Mutations in a minibinder against a Microbacterium acyltransferase

The target is an acyltransferase from Microbacterium, possibly a single domain of the enzyme. Its site consists mainly of strands and loops near the N terminus, together with a loop and a helix from later in the chain.

Target sequence: MIAIGVQIRADDGHPIFDVHSGTRVNVSRDITIGEHVWLGYNSAVLGGVSVGHGAVVGLGSVVTRDVPNNAVAAGNPARTVRTDIAWERPHLSLVKPFYKPDSSALSKTRWWSTTDTLAAEPRAHPLQRGVDETHRRPRWWRGR

Starting binder, 80 residues: GDPNRKTIDLDKPGRRVFRLIDKDGRIYLVIVTFSSDEPADGKVTVDIDANDDGLKITIKFDKPDPDADASVTITIYDEN

Modelled complex:
């Protein structure tokens, strides 16, 4: 994994409650980051999230949902924007050959074989789960 | 133990700072910050394993307590 000054936070710092039940909604949750993961500069990973092997998290992104193996996630909240990818450590400007248009320019790591395209619904941070549940659109939202 | 792996049971507030070296000789500076006003019901464990490719990181809350005010933050710098 390459991490550049990133934050991995299992908690949100302050409690958040449902106004009707009084129940805390942002309980601290497990985080797992797999092998050969690239966390972009100034990115963050929140509680209740697994980032799969060989995944890439874009610069400045906030990961609130599981990221599959061999996927690119980007944004705040981050979304999976590409699947079936493999990244490699040889730098484009520092390690020859500098022109790398395809995989013949380097030796593949084993992380090409960890790709996972299963359709299983990813897990999410507690606050993202609340948004996801309301994003299933109450009936009044569907008329927009 | 293993110089390429760190397992920490978080039983007291504080900042832990250490370096890990992965299988390819890459050096990571790792800062683990834990704060809590009272012990959580259950155990909080941080495991950072550099024996494979990069850092495999797990933060595990055994029986999380919604009333516990516990904070775990991990900051990592690549020093290569």
């Amino acid at each position: 994994m390459i991490a550049i000054g990133v934050q991995i936070r299992a908690d949100d710092g302050h409690p958040i409650f449902d106004v009707h039940s009084g129940t805390r909604v942002n309980v601290s949750r497990d985080i797992t980051i797999g092998e050969h993961v690239w966390l972009g500069y100034n990115s963050a990973v929140l509680g209740g999230v697994s980032v799969g092997h060989g995944a890439v998290v874009g610069l400045g992104s906030v990961v609130t949902r599981d990221v599959p193996n061999n996927a690119v996630a980007a944004g705040n909240p981050a979304r999976t924007v590409r699947t079936d990818i493999a990244w490699e450590r040889p730098h484009l400007s520092l390690v020859k050959p500098f022109y790398k248009p395809d995989s013949s320019a380097l030796s593949k790591t084993r992380w090409w074989s960890t790709t996972d395209t299963l359709a299983a619904e990813p897990r999410a941070h507690p606050l993202q789960r609340g948004v996801d549940e309301t994003h299933r659109r109450p009936r009044w939202w569907r008329g927009r | 133990g293993d110089p390429n792996r760190k397992t920490i049971d978080l039983d007291k507030p504080g900042r832990r700072v250490f370096r890990l070296i992965d299988k390819d000789g890459r050096i990571y500076l790792v800062i683990v910050t834990f704060s809590s006003d009272e012990p959580a019901d259950g155990k909080v464990t941080v495991d950072i394993d550099a024996n494979d490719d990069g850092l495999k990181i797990t933060i595990k809350f055994d029986k999380p307590d919604p009333d516990a005010d516990a904070s775990v933050t991990i900051t990592i710098y690549d020093e290569n």

All structures and binding outcomes here are computed, and none is measured in an assay. In the starting model, binder strands 5 and 6 form backbone hydrogen bonds with target strands. Every mutation is in the binder, and each mutant is made from and compared with the reference, the best design up to that point.

With I59F, K60R and Y77E, computed binding goes down sharply, and no reliable pose emerges. In strand 5, Ile59 had packed against target Ala10 and Ile31, and Lys60 had formed a salt bridge with target Asp30. Tyr77 in strand 6 had grazed target Gly5. A phenyl ring may crowd position 59, but the three effects cannot be separated.

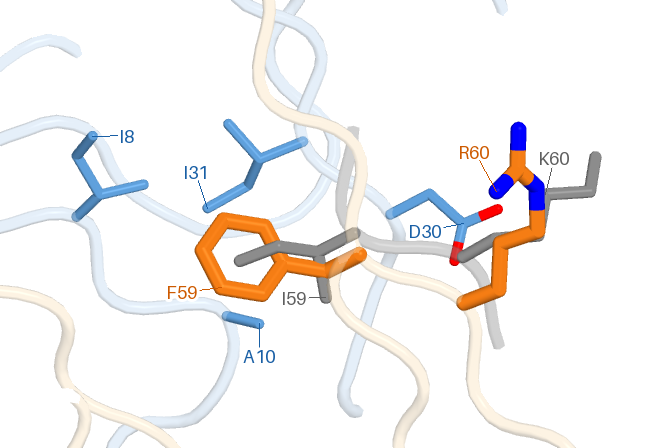
I59F and K60R near target Ile8, Ala10, Asp30 and Ile31, with old side chains gray, new ones orange and target residues blue. Each close-up shows one of several predicted models, with close polar atoms joined by dashes; the discussion ignores those that don't recur across predictions.

F61E is predicted to destabilize the complex severely, leaving its arrangement uncertain. Phe61 in strand 5 normally rests against target Ala10, Ser28 and Arg29, with a backbone hydrogen bond to Asp30. Glutamate probably fails to replace the ring's nonpolar packing, and it puts a negative charge near that aspartate.

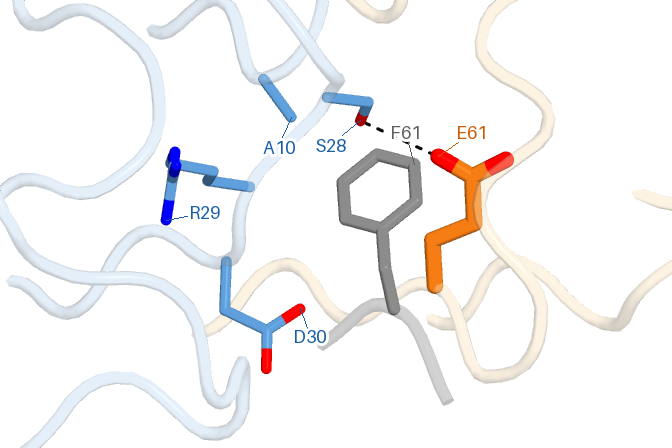
F61E with target Ala10, Ser28, Arg29 and Asp30.

A70S leaves computed binding essentially unchanged and is not kept. Either side chain at this strand 6 position only brushes target Asp11 and Ser28. Binder Lys60 loses its salt bridge to target Asp30 without evident cost.

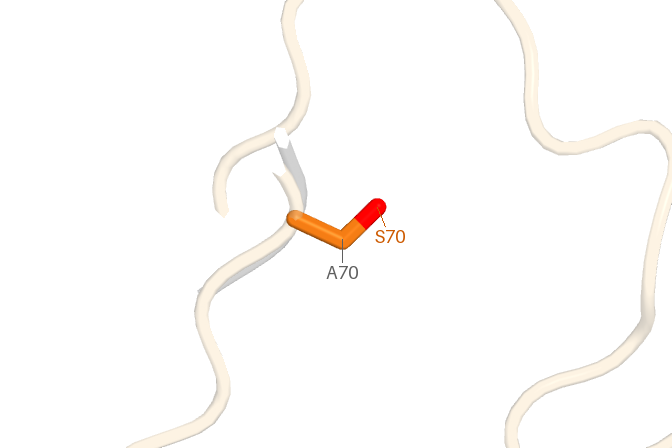
A70S, with no target residue near enough to draw.

Combining K56Y, I57L and S71T sends computed binding far down, and the model settles on no clear pose. In strand 5, Lys56 had lain against target Glu35 and the Ile57 backbone had paired with target Ile33. Ser71 in strand 6 had hydrogen-bonded to target Asp11. Even the conservative substitutions alter side-chain branching, so any of the three could contribute.

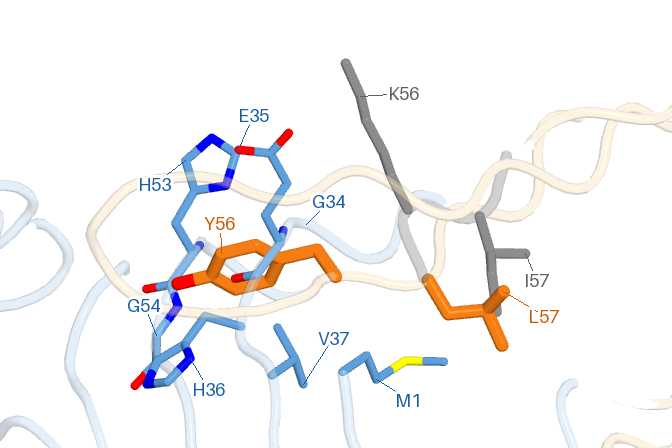
K56Y and I57L laid onto the earlier pose, near target Gly34, Glu35 and His36.

D69T is predicted to stabilize the complex, and this mutant becomes the reference. The loop aspartate had no persistent target contact, whereas threonine lightly touches target Gly13. So faint a contact explains little; removing a negative charge near target Asp11 and Asp12 may matter more.

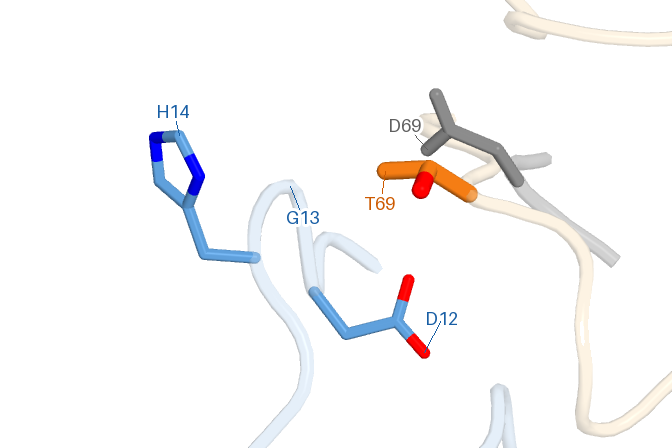
D69T beside target Asp12, Gly13 and His14.

Computed binding goes down with I57A, A70E and Y77F. Ala57 keeps its backbone bond and packing with target Ile33 but no longer reaches target Ile8. Glu70 gains a backbone hydrogen bond to target Ser28, and Phe77 lies against target Ile4 as tyrosine did. Reduced hydrophobic packing and added charge near the acidic loop are both plausible causes.

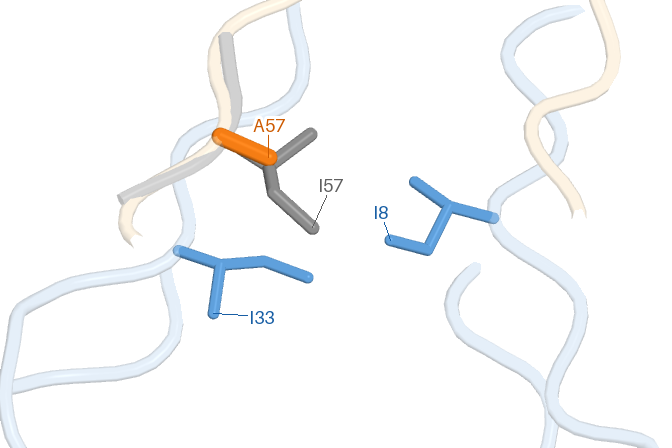
I57A with target Ile8 and Ile33.

R26Y with T58N makes computed binding go up, and both enter the reference. In strand 3, tyrosine preserves the packing against target Arg89 while removing an arginine that faced a like charge. In strand 5, Asn58 hydrogen-bonds to target Thr32, which threonine only skimmed. The pose shifts, and target Arg89 gains salt bridges from binder Asp22 and Asp24 and a hydrogen bond from binder Tyr28. Relief of repulsion would fit, although neither mutation is tested alone.

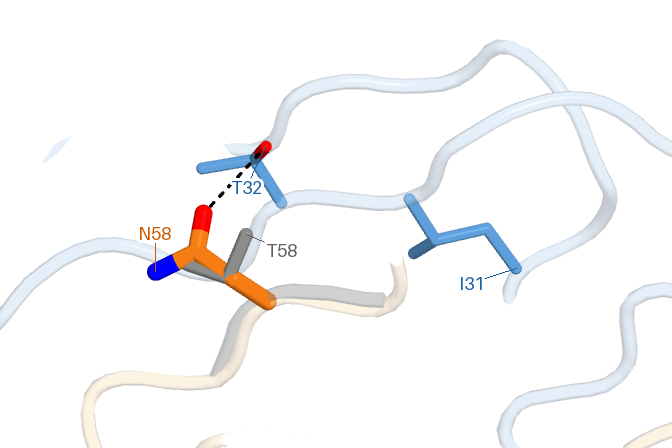
T58N with target Ile31 and Thr32, the old binder laid onto the new pose.

I74L has no appreciable effect on computed binding, so the reference stands. This strand 6 position bonds to target Ile8 through its backbone, which leucine does equally well. Binder Lys56 loses a salt bridge to target Glu35, and binder Ile57 loses its packing on target Ile8, with no net penalty.

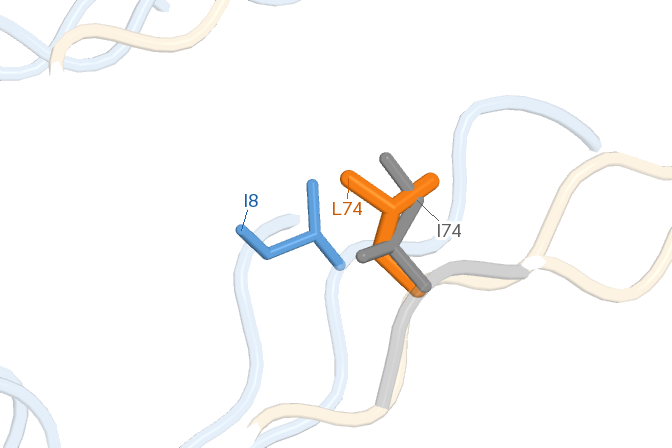
I74L beside target Ile8.

Together, Y28N, D53E and D78E are predicted to destabilize the complex greatly, and no dependable pose remains. Tyr28 in strand 3 had hydrogen-bonded to target Arg89, while Asp78 in strand 6 barely met target Ala3 and Ile4. The loop residue Asp53 had hydrogen-bonded to target His36 and Trp111 and formed a salt bridge with Arg89. A longer glutamate may not fit that network, but its share of the loss is unknown.

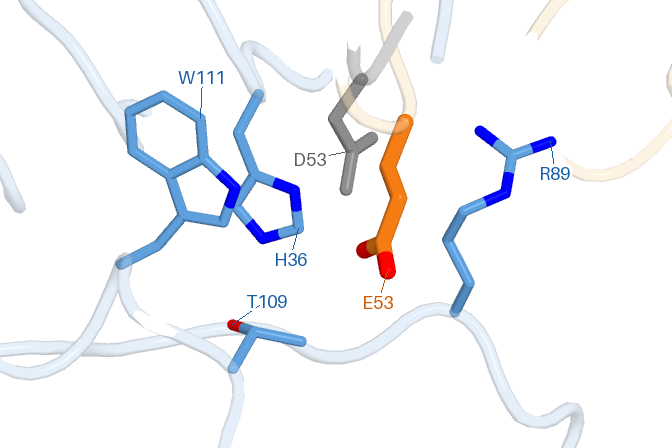
D53E with target His36, Arg89, Thr109 and Trp111.

For F34L, E38L and P64L, computed binding goes down. Position 34 in strand 3 and position 38 in a loop make no lasting target contact before or after, and Leu64, also in a loop, just grazes target Ser28. The contacts do not explain the decline, which may arise within the binder's fold.

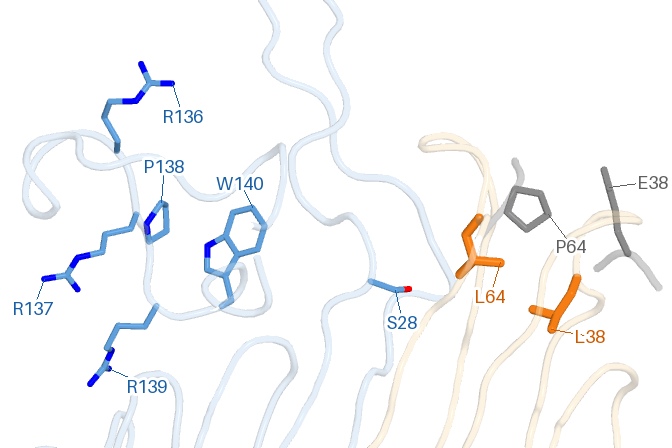
P64L and E38L with target Ser28 and the stretch from Arg136 to Trp140.

A40V is neutral for computed binding and is not adopted. Neither residue at this loop position engages the target consistently. A salt bridge between binder Asp52 and target Arg110 disappears without apparent consequence.

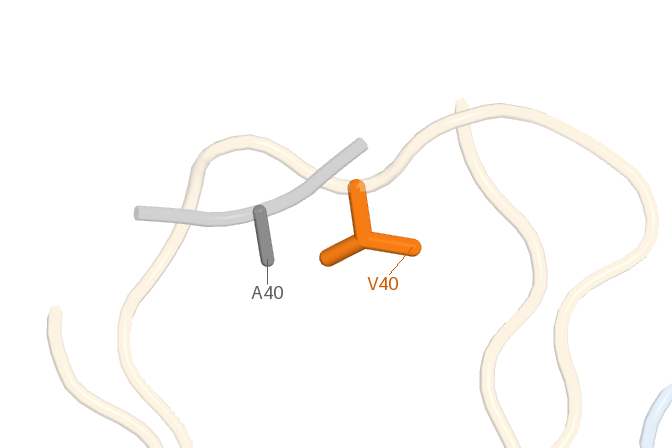
A40V, the old binder laid onto the new pose, with no target residue near enough to draw.

K56E makes computed binding go down steeply. Glutamate still packs against target Gly34 and Glu35, but the lysine's salt bridge to Glu35 gives way to a meeting of like charges. Since the I74L mutant loses the same bridge harmlessly, repulsion is the likelier cause.

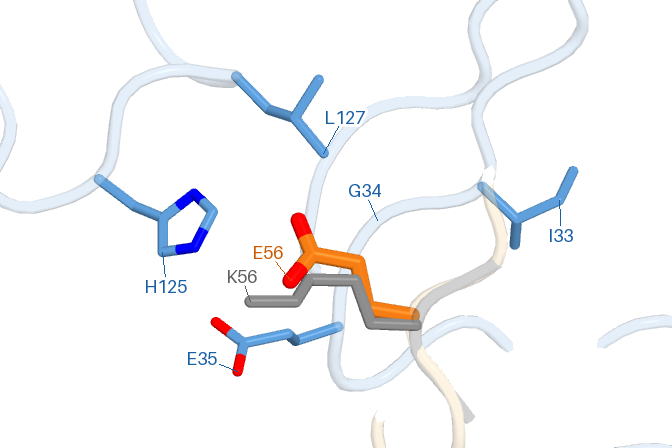
K56E near target Ile33, Gly34 and Glu35.

F61P with A70M is predicted to destabilize the complex substantially. Pro61 still touches target Ala10, Ser28 and Arg29 but loses the backbone hydrogen bond to Asp30, consistent with proline's lack of an amide hydrogen. Met70 gives up a backbone bond to target Ser28. The pose shifts, and binder Val72 stops pairing with target Ala10. A new salt bridge from binder Lys63 to target Asp11 does not compensate. Proline may distort the strand, although methionine could also contribute.

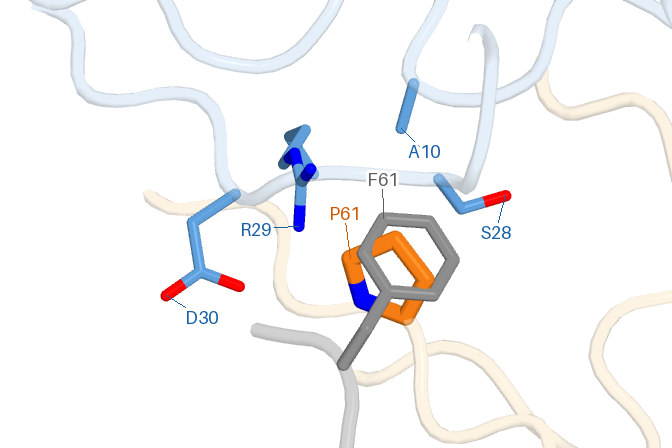
F61P with target Ala10, Ser28, Arg29 and Asp30.

A large drop in computed binding follows Y77R. The tyrosine in strand 6 packs against target Gly5, whereas arginine finds no stable contact, and the salt bridge from binder Lys56 to target Glu35 also lapses. A flat ring probably covers this stretch of target backbone better than a flexible, charged side chain.

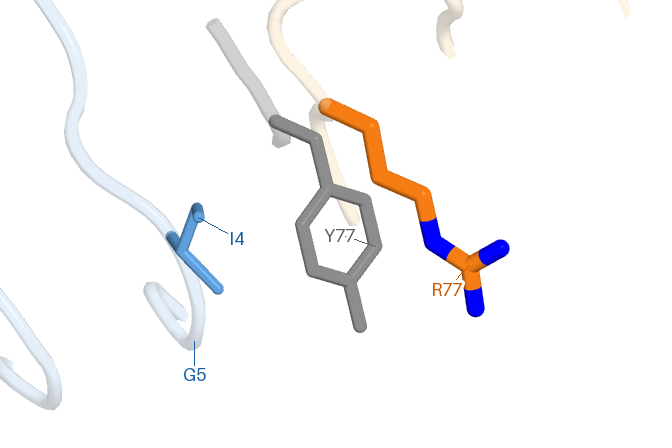
Y77R beside target Ile4 and Gly5.

Under D22F and F34V, computed binding goes far down. Phenylalanine at position 22 in strand 2 abolishes a salt bridge to target Arg89, while position 34 stays out of steady contact. The pose moves, and binder Asp24 and Tyr28 also release Arg89. These polar contacts seem to depend on one another, though an effect of Val34 on the fold is not excluded.

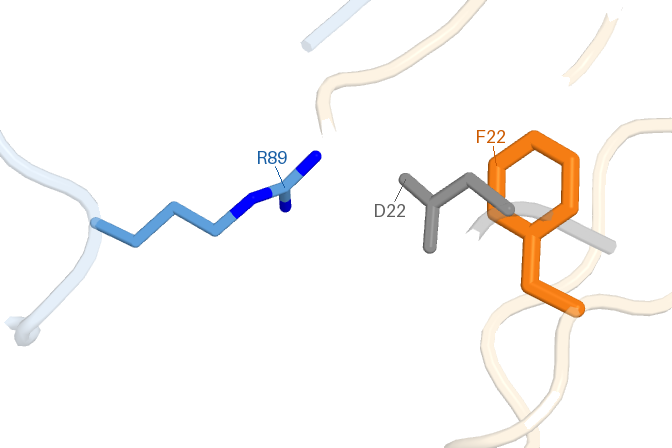
D22F with target Arg89.

D52E, I74L and D78N are together predicted to stabilize the complex, and all three pass into the reference. In its loop, Glu52 keeps the aspartate's salt bridge to target Arg110 and its closeness to the like-charged target Glu35. Leu74 retains the backbone bond to target Ile8, Asn78 lightly touches target Ile2 through Ile4, and binder Asp53 gains packing on target Arg89. As I74L alone is neutral, the gain probably involves one or both of the other mutations, but the contacts do not settle which.

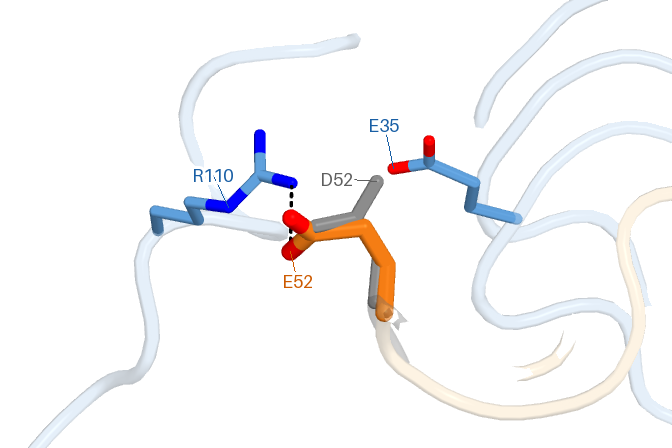
D52E with target Glu35 and Arg110.

Computed binding goes down when F61I is paired with P64S. Ile61 keeps the contacts with target Ser28, Arg29 and Asp30 but misses Ala10, and Ser64 loses the proline's packing on target Val27. Binder Pro66 and Ala68 lose their backbone bonds to target Arg24, and binder Thr69 lifts off target Gly13. A smaller anchor, a more flexible loop or both could be responsible.

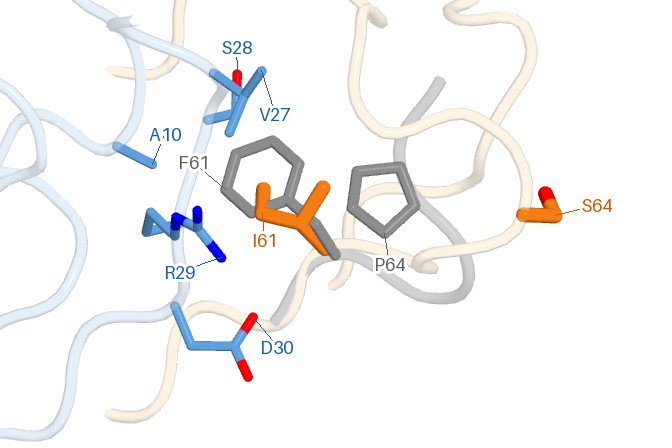
F61I and P64S with target Ala10 and Val27 through Asp30.

Y26I, K56A and I57D are predicted to destabilize the complex heavily, with no trustworthy pose resulting. The original side chains packed against target Arg89, Glu35 and Ile33, respectively. Aspartate beside the nonpolar Ile33 is a likely liability, but it is not tested separately.

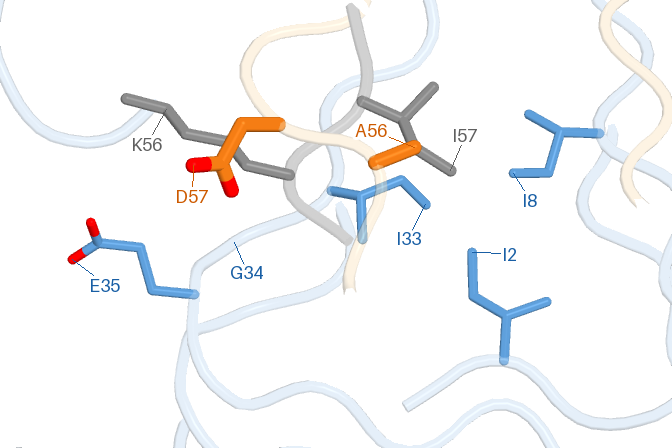
I57D and K56A near target Ile2, Ile8, Ile33, Gly34 and Glu35.

With E52F and P64S, computed binding goes down. Phe52 still lies against target Glu35 and removes the repulsion there, but it forfeits the salt bridge to target Arg110. Binder Asp53 loses its backbone bond to target His36, its salt bridge to Arg89 and its packing on Trp111, although binder Lys56 regains its bridge to Glu35. Ser64 again leaves target Val27, so either loop could account for the decline.

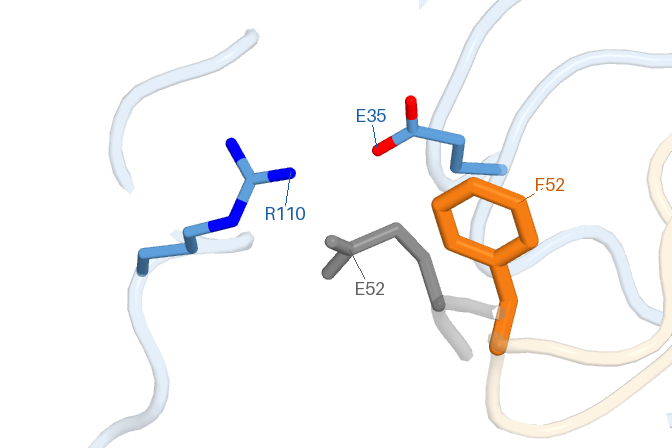
E52F with target Glu35 and Arg110.

The best design overall carries R26Y, D52E, T58N, D69T, I74L and D78N. Its computed binding is far above that of the starting binder, and its interface is predicted with confidence.

Final binder: GDPNRKTIDLDKPGRRVFRLIDKDGYIYLVIVTFSSDEPADGKVTVDIDANEDGLKINIKFDKPDPDATASVTLTIYNEN

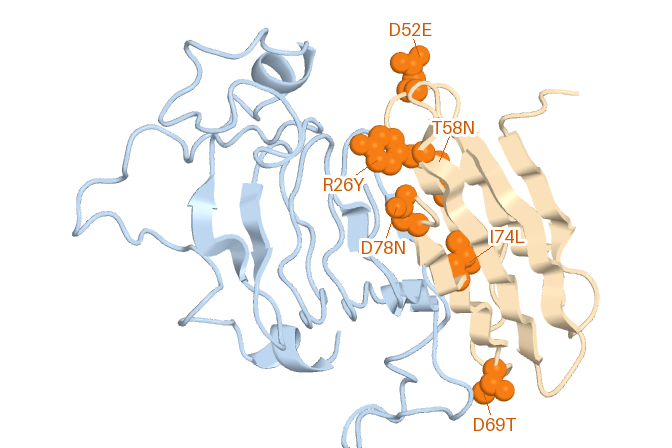
The whole final complex, with the target pale blue, the binder pale orange and side chains that differ from the start as orange spheres.

The predictions favor a binder whose backbone pairs with the target on two sides: positions 57 and 59 with target Ile33 and Ile31, and positions 72, 74 and 76 with target Ala10, Ile8 and Val6. Along these strands they favor aromatic rings at 61 and 77 and lysine at 56, with the clearest evidence coming from single mutations to charged residues. Mutants with several changes also suggest keeping isoleucine at 57 and 59, asparagine at 58 and proline at 64.

Around target Arg89, the favored arrangement combines binder Asp22, Asp24 and Asp53 with Tyr26 and Tyr28. Asp53 also engages target His36 and Trp111, and an acid at binder position 52 reaches target Arg110. Near the target's acidic loop, threonine is preferred to aspartate at position 69. The predictions argue against acids at 56 and 61 and arginine at 77, and more tentatively against a positive charge facing target Arg89, an acid at 57 or proline within the pairing strand.